# Side-chain replacements in a nanobody directed at the plasmid stabilization protein ParE

Target, ParE from Inquilinus: MARRRWQVRLTVEAEQDLVSIIAWTRRTFSASQARRYNETIIRAAAILANGPSVLGSIARDGVRPGIRTLHIAKSGRAGRHLLIYRQAGDNLITVLRILHDAMDLAQHLPADDDAE

Starting nanobody: QVQLVESGGGLVQAGDSLRLSCAASGRTFSSYAMGWFRQALGKEREFVAVINGSGGSTYYTDSVKGRFTISRDNAKNTVYLQMNSLKPEDTAVYYCARAQFQGIFLGRGGLLYDYWGQGTQVTVSS

Structure prediction before any mutation:
Amino acid sequence: MARRRWQVRLTVEAEQDLVSIIAWTRRTFSASQARRYNETIIRAAAILANGPSVLGSIARDGVRPGIRTLHIAKSGRAGRHLLIYRQAGDNLITVLRILHDAMDLAQHLPADDDAE
Amino acid sequence: QVQLVESGGGLVQAGDSLRLSCAASGRTFSSYAMGWFRQALGKEREFVAVINGSGGSTYYTDSVKGRFTISRDNAKNTVYLQMNSLKPEDTAVYYCARAQFQGIFLGRGGLLYDYWGQGTQVTVSS
Repeated sequence: MARRRWQVRLTVEAEQDLVSIIAWTRRTFSASQARRYNETIIRAAAILANGPSVLGSIARDGVRPGIRTLHIAKSGRAGRHLLIYRQAGDNLITVLRILHDAMDLAQHLPADDDAE
Repeated sequence: QVQLVESGGGLVQAGDSLRLSCAASGRTFSSYAMGWFRQALGKEREFVAVINGSGGSTYYTDSVKGRFTISRDNAKNTVYLQMNSLKPEDTAVYYCARAQFQGIFLGRGGLLYDYWGQGTQVTVSS
């Protein structure tokens, strides 16, 4: 069977987003709900190991060329966040941000040359 | 299901080398990225190094680049951290961790890892 699996990396900014989301969830609901939401977000990121154009992914070239989003609800669990990502070289996907689905993408994207 | 056991810690002098090992139980070890973290007394746990499942890609925190090398032996289900030119600021409990899902690579945040070892103490005296 084809063994082409994409590597998925979070930038420093995306990891900071995750920390903030999980800290807010723990304060607002519970430690157990925060752990479950962390798993939900990471499940969604793991979907990207199948490639940048997975089912449910949306191209956002009008906002920034090469940017795609995947709503974390595509993991099969409830969630209110988008993974904002791009292909970053051969067989690598970089998640640039994890933003609430109500946020304006253009105002919250990092500069093109700073993805880590 | 998965157990991670670190070994190889100890008391050494500044400038010495030390090699940490992390033995993993369970199946599909080679499918998961593995990381090393450390926690100094009174500080938050911090990222040290990560290696992808095949061993072909690595990433290090800046303070250890050029001194530490992460590697893995998938036949032995073991990940290593070779620590050269040790400094007193490297003193910490070192933890091995496994990434939550297959295919996720080079994550620096502890929230990306779901199995953790109990840690091994490394003490570097001046």

The site combines a target strand around Val8 with two helical stretches, one bearing Glu15, Leu18, Val19 and Ile22, the other Asn38, Ile42, Arg43 and Ala46. The starting binder reaches it mainly through CDR3. Numbering is sequential along each chain rather than by an antibody scheme.

All structures and binding outcomes here are computed, and none is measured. Each design is compared with the baseline, the best design up to that point.

## Design 1: proline in place of Gln102

Binder Gln102, in CDR3, only grazes target Arg5. Modelling suggests essentially unchanged binding, and the baseline stays. Proline makes no steady target contact, so the glutamine probably contributes little.

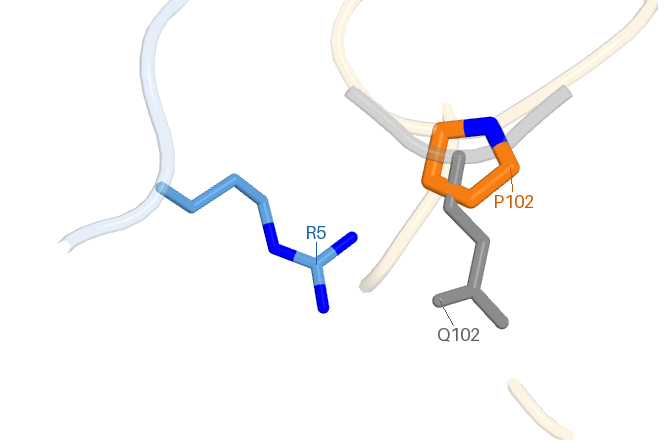
Proline in place of Gln102 near target Arg5, with the old side chain gray, the new one orange and target residues blue. Dashes in these pictures mark polar contacts in a single prediction; the description keeps to bonds found in a majority of the models.

## Design 2: phenylalanine in place of Tyr59, tyrosine in place of Phe105, threonine in place of Arg108

Binder Tyr59, in CDR2, brushes target Glu116. Phe105 rests on target Gln7 and pairs its backbone with Val8, while Arg108 has a backbone hydrogen bond to target Glu15 and a salt bridge to Glu116. The combination is predicted to be unfavorable and is dropped. No reliable pose emerges, leaving the cause unresolved.

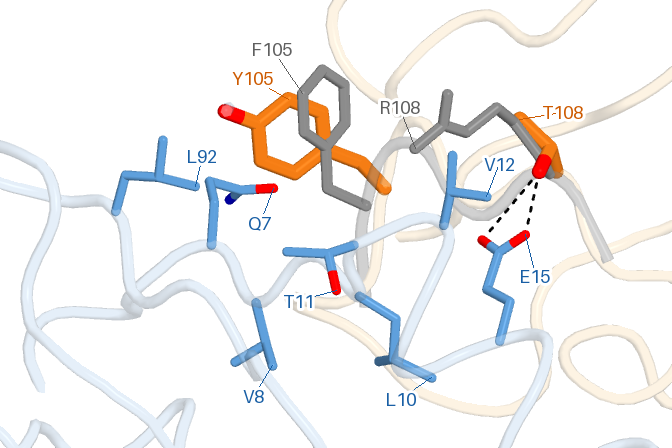
Tyrosine in place of Phe105 and threonine in place of Arg108, with target Gln7, Val8 and Glu15.

## Design 3: phenylalanine in place of Arg108, methionine in place of Leu111

Binder Arg108 engages target Glu15 and Glu116. Leu111 sits among target Leu18, Val19, Ile22 and Asn38, with a backbone hydrogen bond to Asn38. This variant is predicted to bind far less tightly than the baseline and is discarded. Its pose is uncertain; either the lost charge or the replacement of a compact, branched side chain could be responsible.

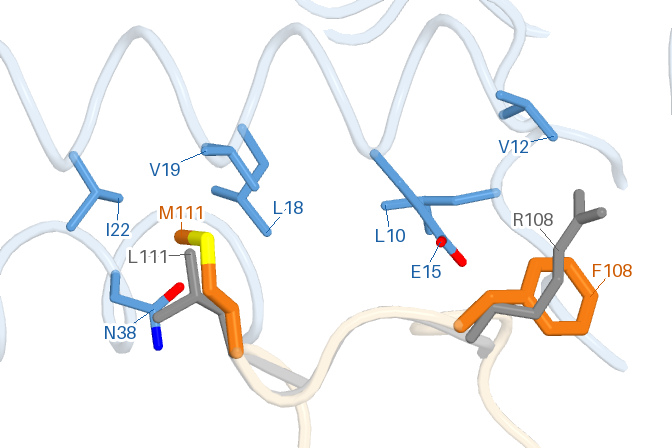
Phenylalanine in place of Arg108 and methionine in place of Leu111, laid onto the earlier pose beside target Glu15, Leu18, Val19 and Ile22.

## Design 4: glutamate in place of Gln100, arginine in place of Phe105

Binder Gln100 lies against target Ile42, and Phe105 against the strand at Gln7 and Val8. Predicted binding deteriorates sharply, so neither replacement is kept. With no dependable pose, the effects of the two new charges cannot be separated.

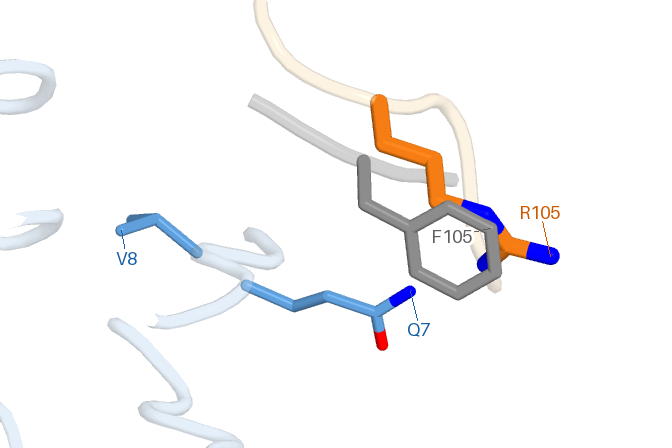
Arginine in place of Phe105, with target Gln7 and Val8.

## Design 5: aspartate in place of Ser31, arginine in place of Gln100, phenylalanine in place of Ile104

Binder Ser31, in CDR1, has no steady contact; Gln100 touches target Ile42, and Ile104 touches Ala46. The calculation suggests about the same binding, and the baseline stands.

Phe104 meets target Arg5 and Gln7 and pairs its backbone with Val8, and binder Arg108 gains a hydrogen bond to the target Leu10 backbone. However, Arg100 only skims target Asn38 and Ile42, binder Phe101 leaves target Ala46, and Asp31 makes no lasting contact. Gains and losses may cancel.

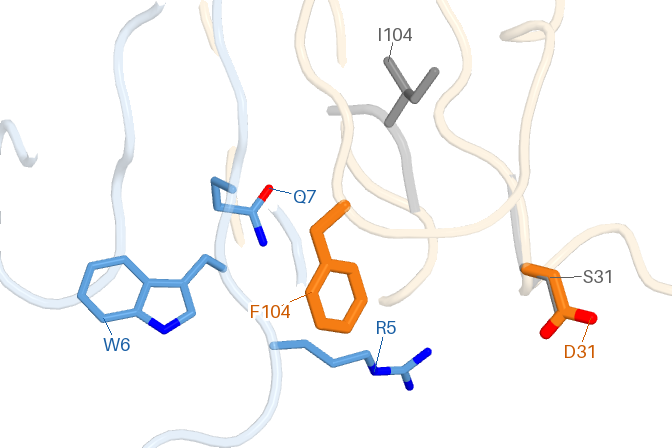
Phenylalanine in place of Ile104 and aspartate in place of Ser31, with target Arg5, Trp6 and Gln7 and the old binder laid onto the new pose.

## Design 6: phenylalanine in place of Ile104, serine in place of Gly109

Binder Ile104 contacts target Ala46, and the Gly109 backbone hydrogen-bonds to target Glu15. The pair is predicted to be favorable and becomes the baseline.

Ser109 keeps that bond and adds packing against Glu15, while binder Arg108 gains a hydrogen bond to the target Leu10 backbone. Phe104 only lightly touches target Val8. A closer fit around Glu15 may explain the gain, though neither replacement is isolated.

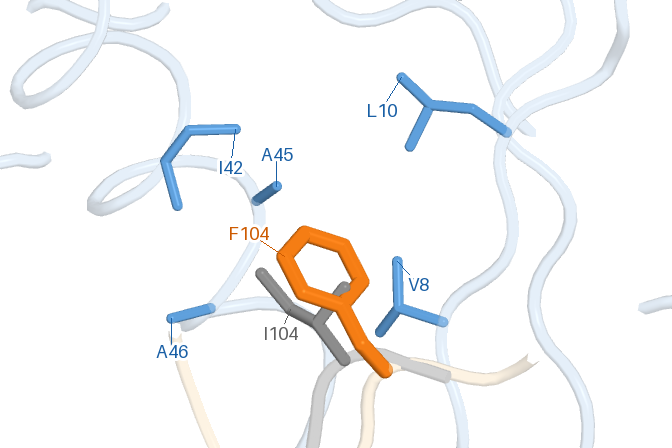
Phenylalanine in place of Ile104, with target Val8, Leu10, Ile42, Ala45 and Ala46.

## Design 7: threonine in place of Arg108, glycine in place of Ser109

Both binder residues lie against target Glu15 and hydrogen-bond to it through their backbones. Arg108 also forms a salt bridge with Glu15 and bonds to the Leu10 backbone. The variant is expected to bind much less tightly and is set aside. No trustworthy pose results, plausibly because the two replacements remove much of the hold on Glu15.

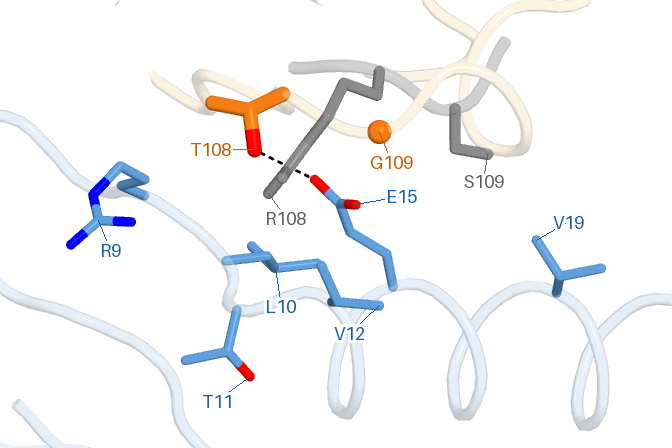
Threonine in place of Arg108 and glycine in place of Ser109, with target Leu10, Val12 and Glu15.

## Design 8: valine in place of Phe101, glutamate in place of Phe104, threonine in place of Arg108

Binder Phe101 covers target Ile42 and Ala46, Phe104 grazes Val8, and Arg108 links Leu10 and Glu15. Computed binding declines, and the baseline is retained.

Val101 reaches only target Ala46, and Glu104 lies against Gln7. Thr108 hydrogen-bonds to Glu15 but lacks the salt bridge and the Leu10 bond. Reduced nonpolar coverage and lost charge pairing may both contribute.

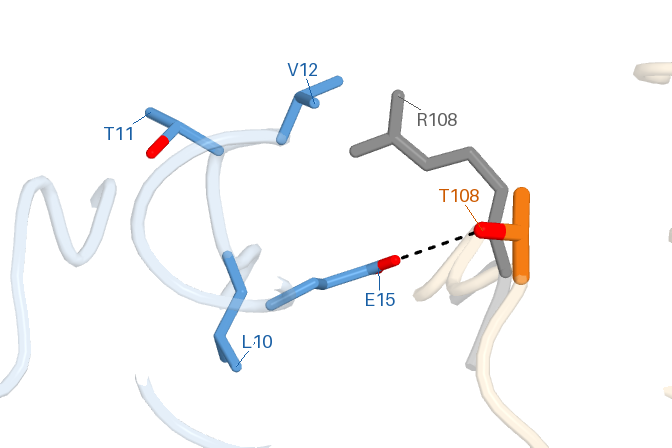
Threonine in place of Arg108, with target Leu10, Thr11, Val12 and Glu15.

## Design 9: alanine in place of Phe101, isoleucine in place of Phe105, aspartate in place of Leu111

Binder Phe101 contacts target Ile42 and Ala46, Phe105 contacts Val8 and Arg9, and Leu111 occupies the patch around Val19. Modelling suggests far poorer binding, and the design is dropped.

The pose shifts. Ala101 touches target Glu39 and Ile42, Ile105 has no steady contact, and Asp111 retains only Val19. New contacts, including a salt bridge from binder Asp114 to target Arg35, evidently do not compensate. A carboxylate in a nonpolar patch is one likely cost.

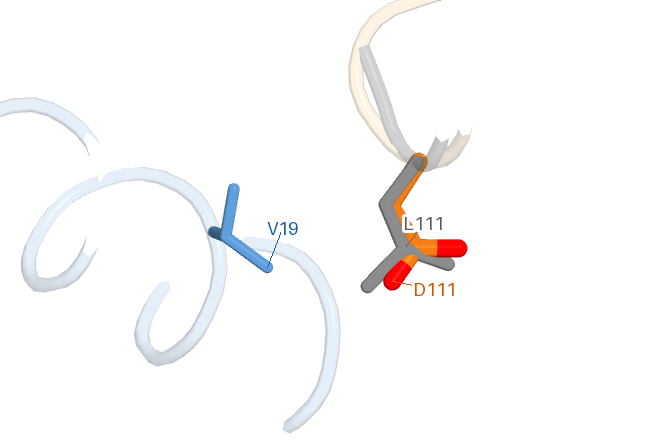
Aspartate in place of Leu111 beside target Val19, with the old binder laid onto the new pose.

## Design 10: aspartate in place of Ser31, arginine in place of Gln100, proline in place of Gln102

Binder Ser31 has no steady contact, Gln100 rests on target Ile42, and Gln102 skims Arg5. Together the replacements are predicted to be favorable, and all three enter the baseline.

Arg100 keeps the Ile42 contact, Pro102 settles against Arg5, and Asp31 still has no steady partner. Binder Phe104 gains target Leu10, and Phe105 gains Leu92. Proline may help seat the loop, but alone it was neutral on the starting design, so the benefit seems to depend on context.

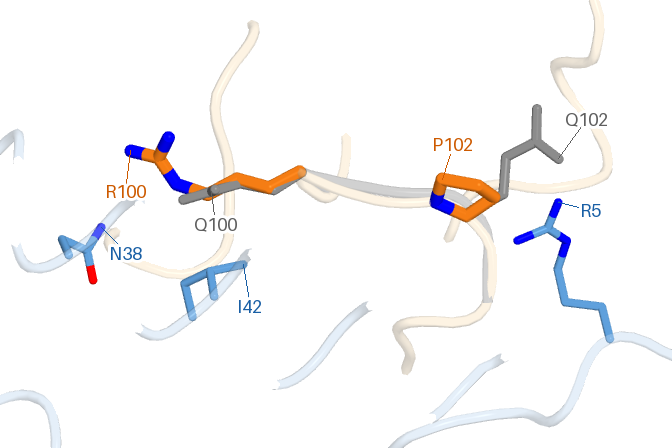
Arginine in place of Gln100 and proline in place of Gln102, with target Arg5, Asn38 and Ile42.

## Design 11: glutamate in place of Phe104, arginine in place of Phe105

Binder Phe104 now contacts target Val8, Leu10 and Ala45. Phe105 lies along target Gln7, Val8, Arg9 and Leu92, pairing its backbone with Val8. The variant is predicted to bind far less tightly and is not kept. Its pose is unresolved; glutamate would suit the nonpolar surroundings of position 104 poorly, but its effect is not isolated.

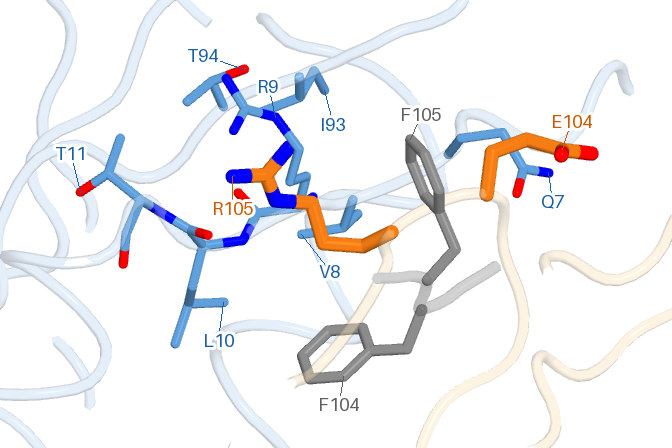
Glutamate in place of Phe104 and arginine in place of Phe105, laid onto the earlier pose beside target Gln7, Val8, Arg9 and Leu10.

## Design 12: tryptophan in place of Gly107, isoleucine in place of Leu112

Binder Gly107 brushes target Glu15, and Leu112 rests against it. Predicted binding falls steeply, leaving the baseline unchanged.

Trp107 contacts target Leu10 and Ile42, and Ile112 moves to Ile42. Binder Arg100 leaves Ile42 for a salt bridge with target Glu39, close to the like-charged Arg43. The large ring may disturb the loop despite adding contacts.

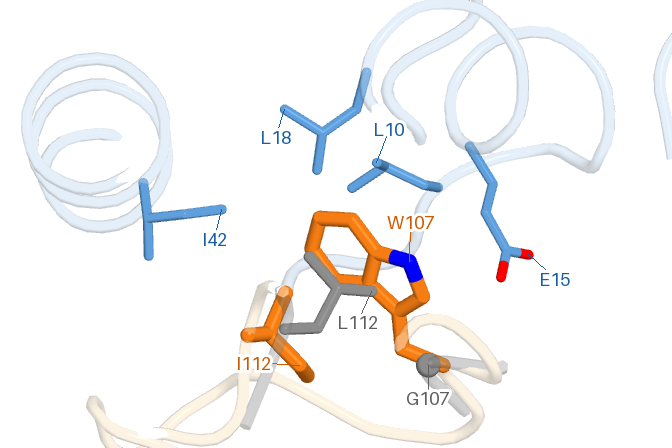
Tryptophan in place of Gly107 and isoleucine in place of Leu112, with target Leu10, Glu15, Leu18 and Ile42.

## Design 13: phenylalanine in place of Leu111

Binder Leu111 fits among target Leu18, Val19, Ile22 and Asn38. The calculation suggests much poorer binding, and leucine stays. Phe111 keeps the other contacts and the backbone bond to Asn38 but loses Leu18. Since both side chains are hydrophobic, this patch probably selects for shape as well.

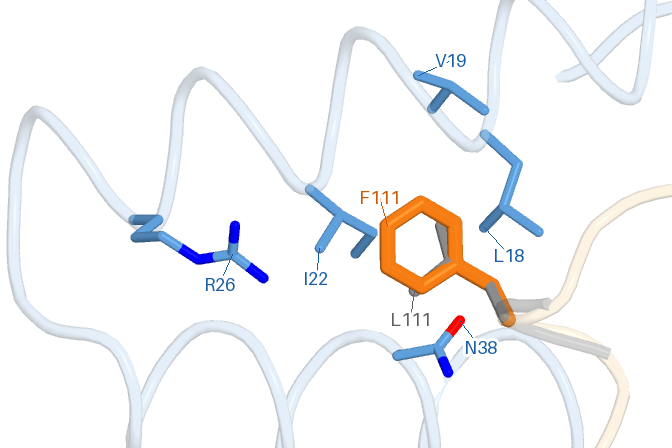
Phenylalanine in place of Leu111, with target Leu18, Val19, Ile22 and Asn38.

## Design 14: serine in place of Phe104

Binder Phe104 contacts target Val8, Leu10 and Ala45. Serine is predicted to be unfavorable and is not adopted. It merely grazes target Gln7 and Val8, while binder Phe105 trades Gln7 and Leu92 for Leu10. A small polar side chain apparently cannot replace the ring's nonpolar packing.

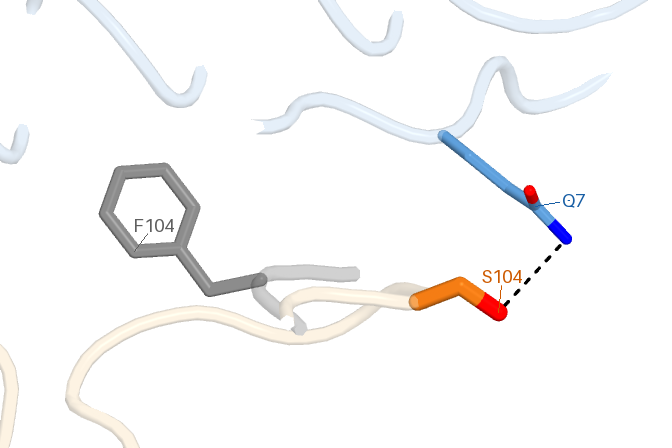
Serine in place of Phe104 near target Gln7, with the old binder laid onto the new pose.

## Design 15: proline in place of Ala99, arginine in place of Phe105

Binder Ala99 has no steady contact. Phe105 touches target Gln7, Val8, Arg9 and Leu92 and pairs its backbone with Val8. This variant is expected to bind more tightly and becomes the baseline.

Arg105 retains only the backbone pairing, and Pro99 has no steady partner. Binder Phe104 trades target Leu10 for Ala46, and Arg100 leaves Ile42 to pair with Glu39 near Arg43. These contacts do not clearly explain the gain, although proline may stiffen the loop. Arg105 is evidently tolerated here, which casts suspicion on the accompanying glutamates in designs 4 and 11.

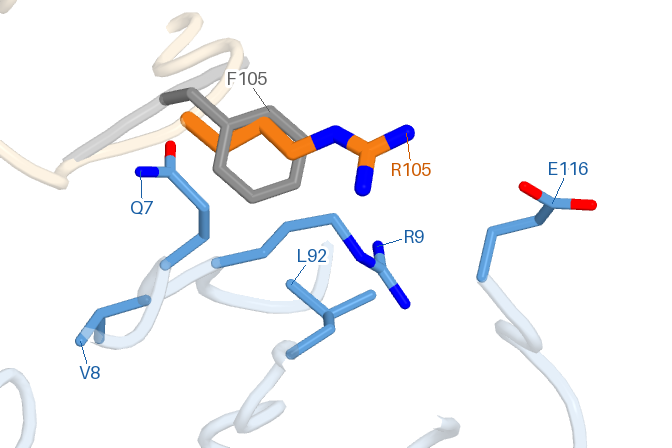
Arginine in place of Phe105, with target Gln7, Val8, Arg9 and Leu92.

## Design 16: alanine in place of Ser109

The binder Ser109 backbone hydrogen-bonds to target Glu15. Computed binding holds about steady, and serine remains. Ala109 preserves the bond and lies against Glu15, suggesting that the hydroxyl is dispensable.

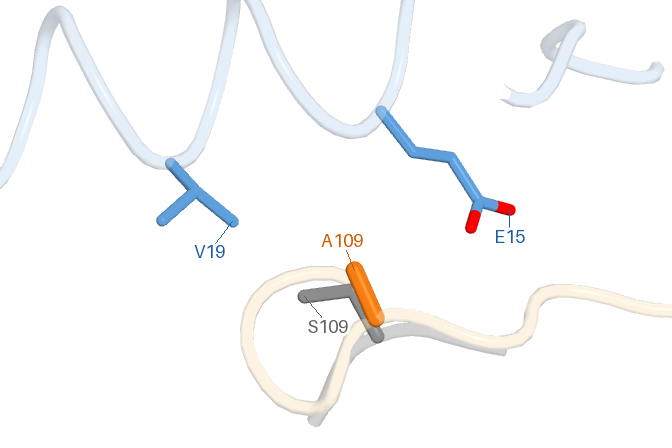
Alanine in place of Ser109, with target Glu15 and Val19.

## Design 17: tyrosine in place of Phe101

Binder Phe101 lies across target Ile42, Arg43 and Ala46. Modelling suggests better binding, and tyrosine joins the baseline.

Tyr101 touches the same residues, while binder Arg100 loses both its salt bridge to target Glu39 and its proximity to Arg43. Reduced repulsion or a ring better suited to a partly polar surface could help, but the contacts do not settle the reason.

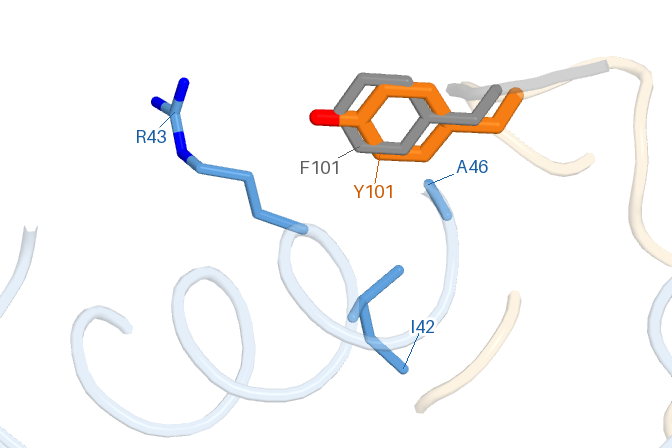
Tyrosine in place of Phe101, with target Ile42, Arg43 and Ala46.

## Design 18: glutamate in place of Tyr101, tyrosine in place of Gly107

Binder Tyr101 spans target Ile42, Arg43 and Ala46, and Gly107 skims Glu15. The pair is predicted to be strongly unfavorable and is discarded.

Glu101 keeps only Ala46, forming no salt bridge with Arg43. Tyr107 still just brushes Glu15, and binder Leu112 gains target Leu10 and Ile42. Lost aromatic coverage and added bulk at 107 are both plausible causes.

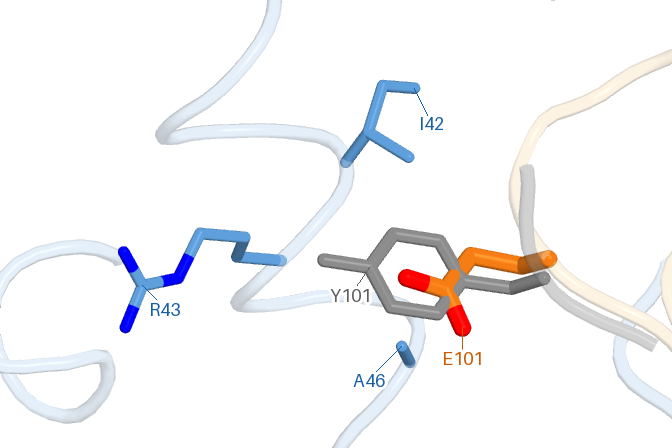
Glutamate in place of Tyr101, with target Ile42, Arg43 and Ala46.

## The resulting design and what the target favors

Design 17 is the best overall, with a confidently modelled interface and far better predicted binding than the start. It carries Asp31, Pro99, Arg100, Tyr101, Pro102, Phe104, Arg105 and Ser109.

Final nanobody: QVQLVESGGGLVQAGDSLRLSCAASGRTFSDYAMGWFRQALGKEREFVAVINGSGGSTYYTDSVKGRFTISRDNAKNTVYLQMNSLKPEDTAVYYCARPRYPGFRLGRSGLLYDYWGQGTQVTVSS

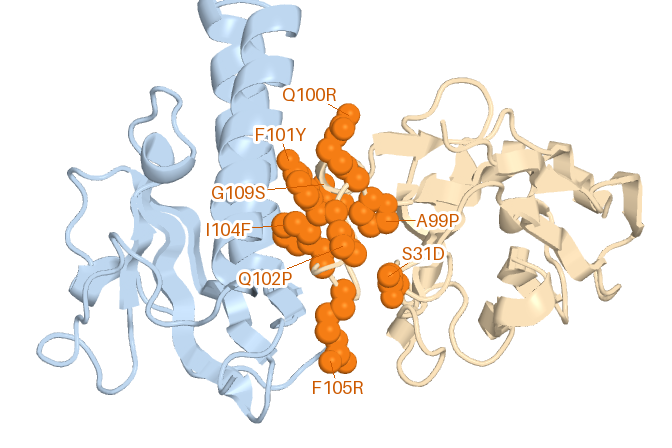
The final complex, with the target pale blue, the binder pale orange and side chains that differ from the start as orange spheres.

The predictions favor a CDR3 with three nonpolar anchors. An aromatic residue at binder position 101, preferably tyrosine, covers target Ile42, Arg43 and Ala46. Phenylalanine at 104 joins target Val8 and Leu10 to Ile42, Ala45 and Ala46. Leucine at 111 fits target Leu18, Val19, Ile22 and Asn38, with binder Leu112 alongside on Glu15 and Leu18.

Polar contacts complete the modelled interface. The backbones of binder Gly103 and Arg105 pair with target Val8, and position 105 need not be aromatic. Binder Arg108 pairs with target Glu15 and the Leu10 backbone despite lying near Arg9, and serine or alanine serves at 109.

The predictions argue most directly against phenylalanine at 111 and serine at 104. Acidic residues at the three anchors, large rings at 107 and loss of Arg108 are also disfavored, although each is tested only alongside other replacements.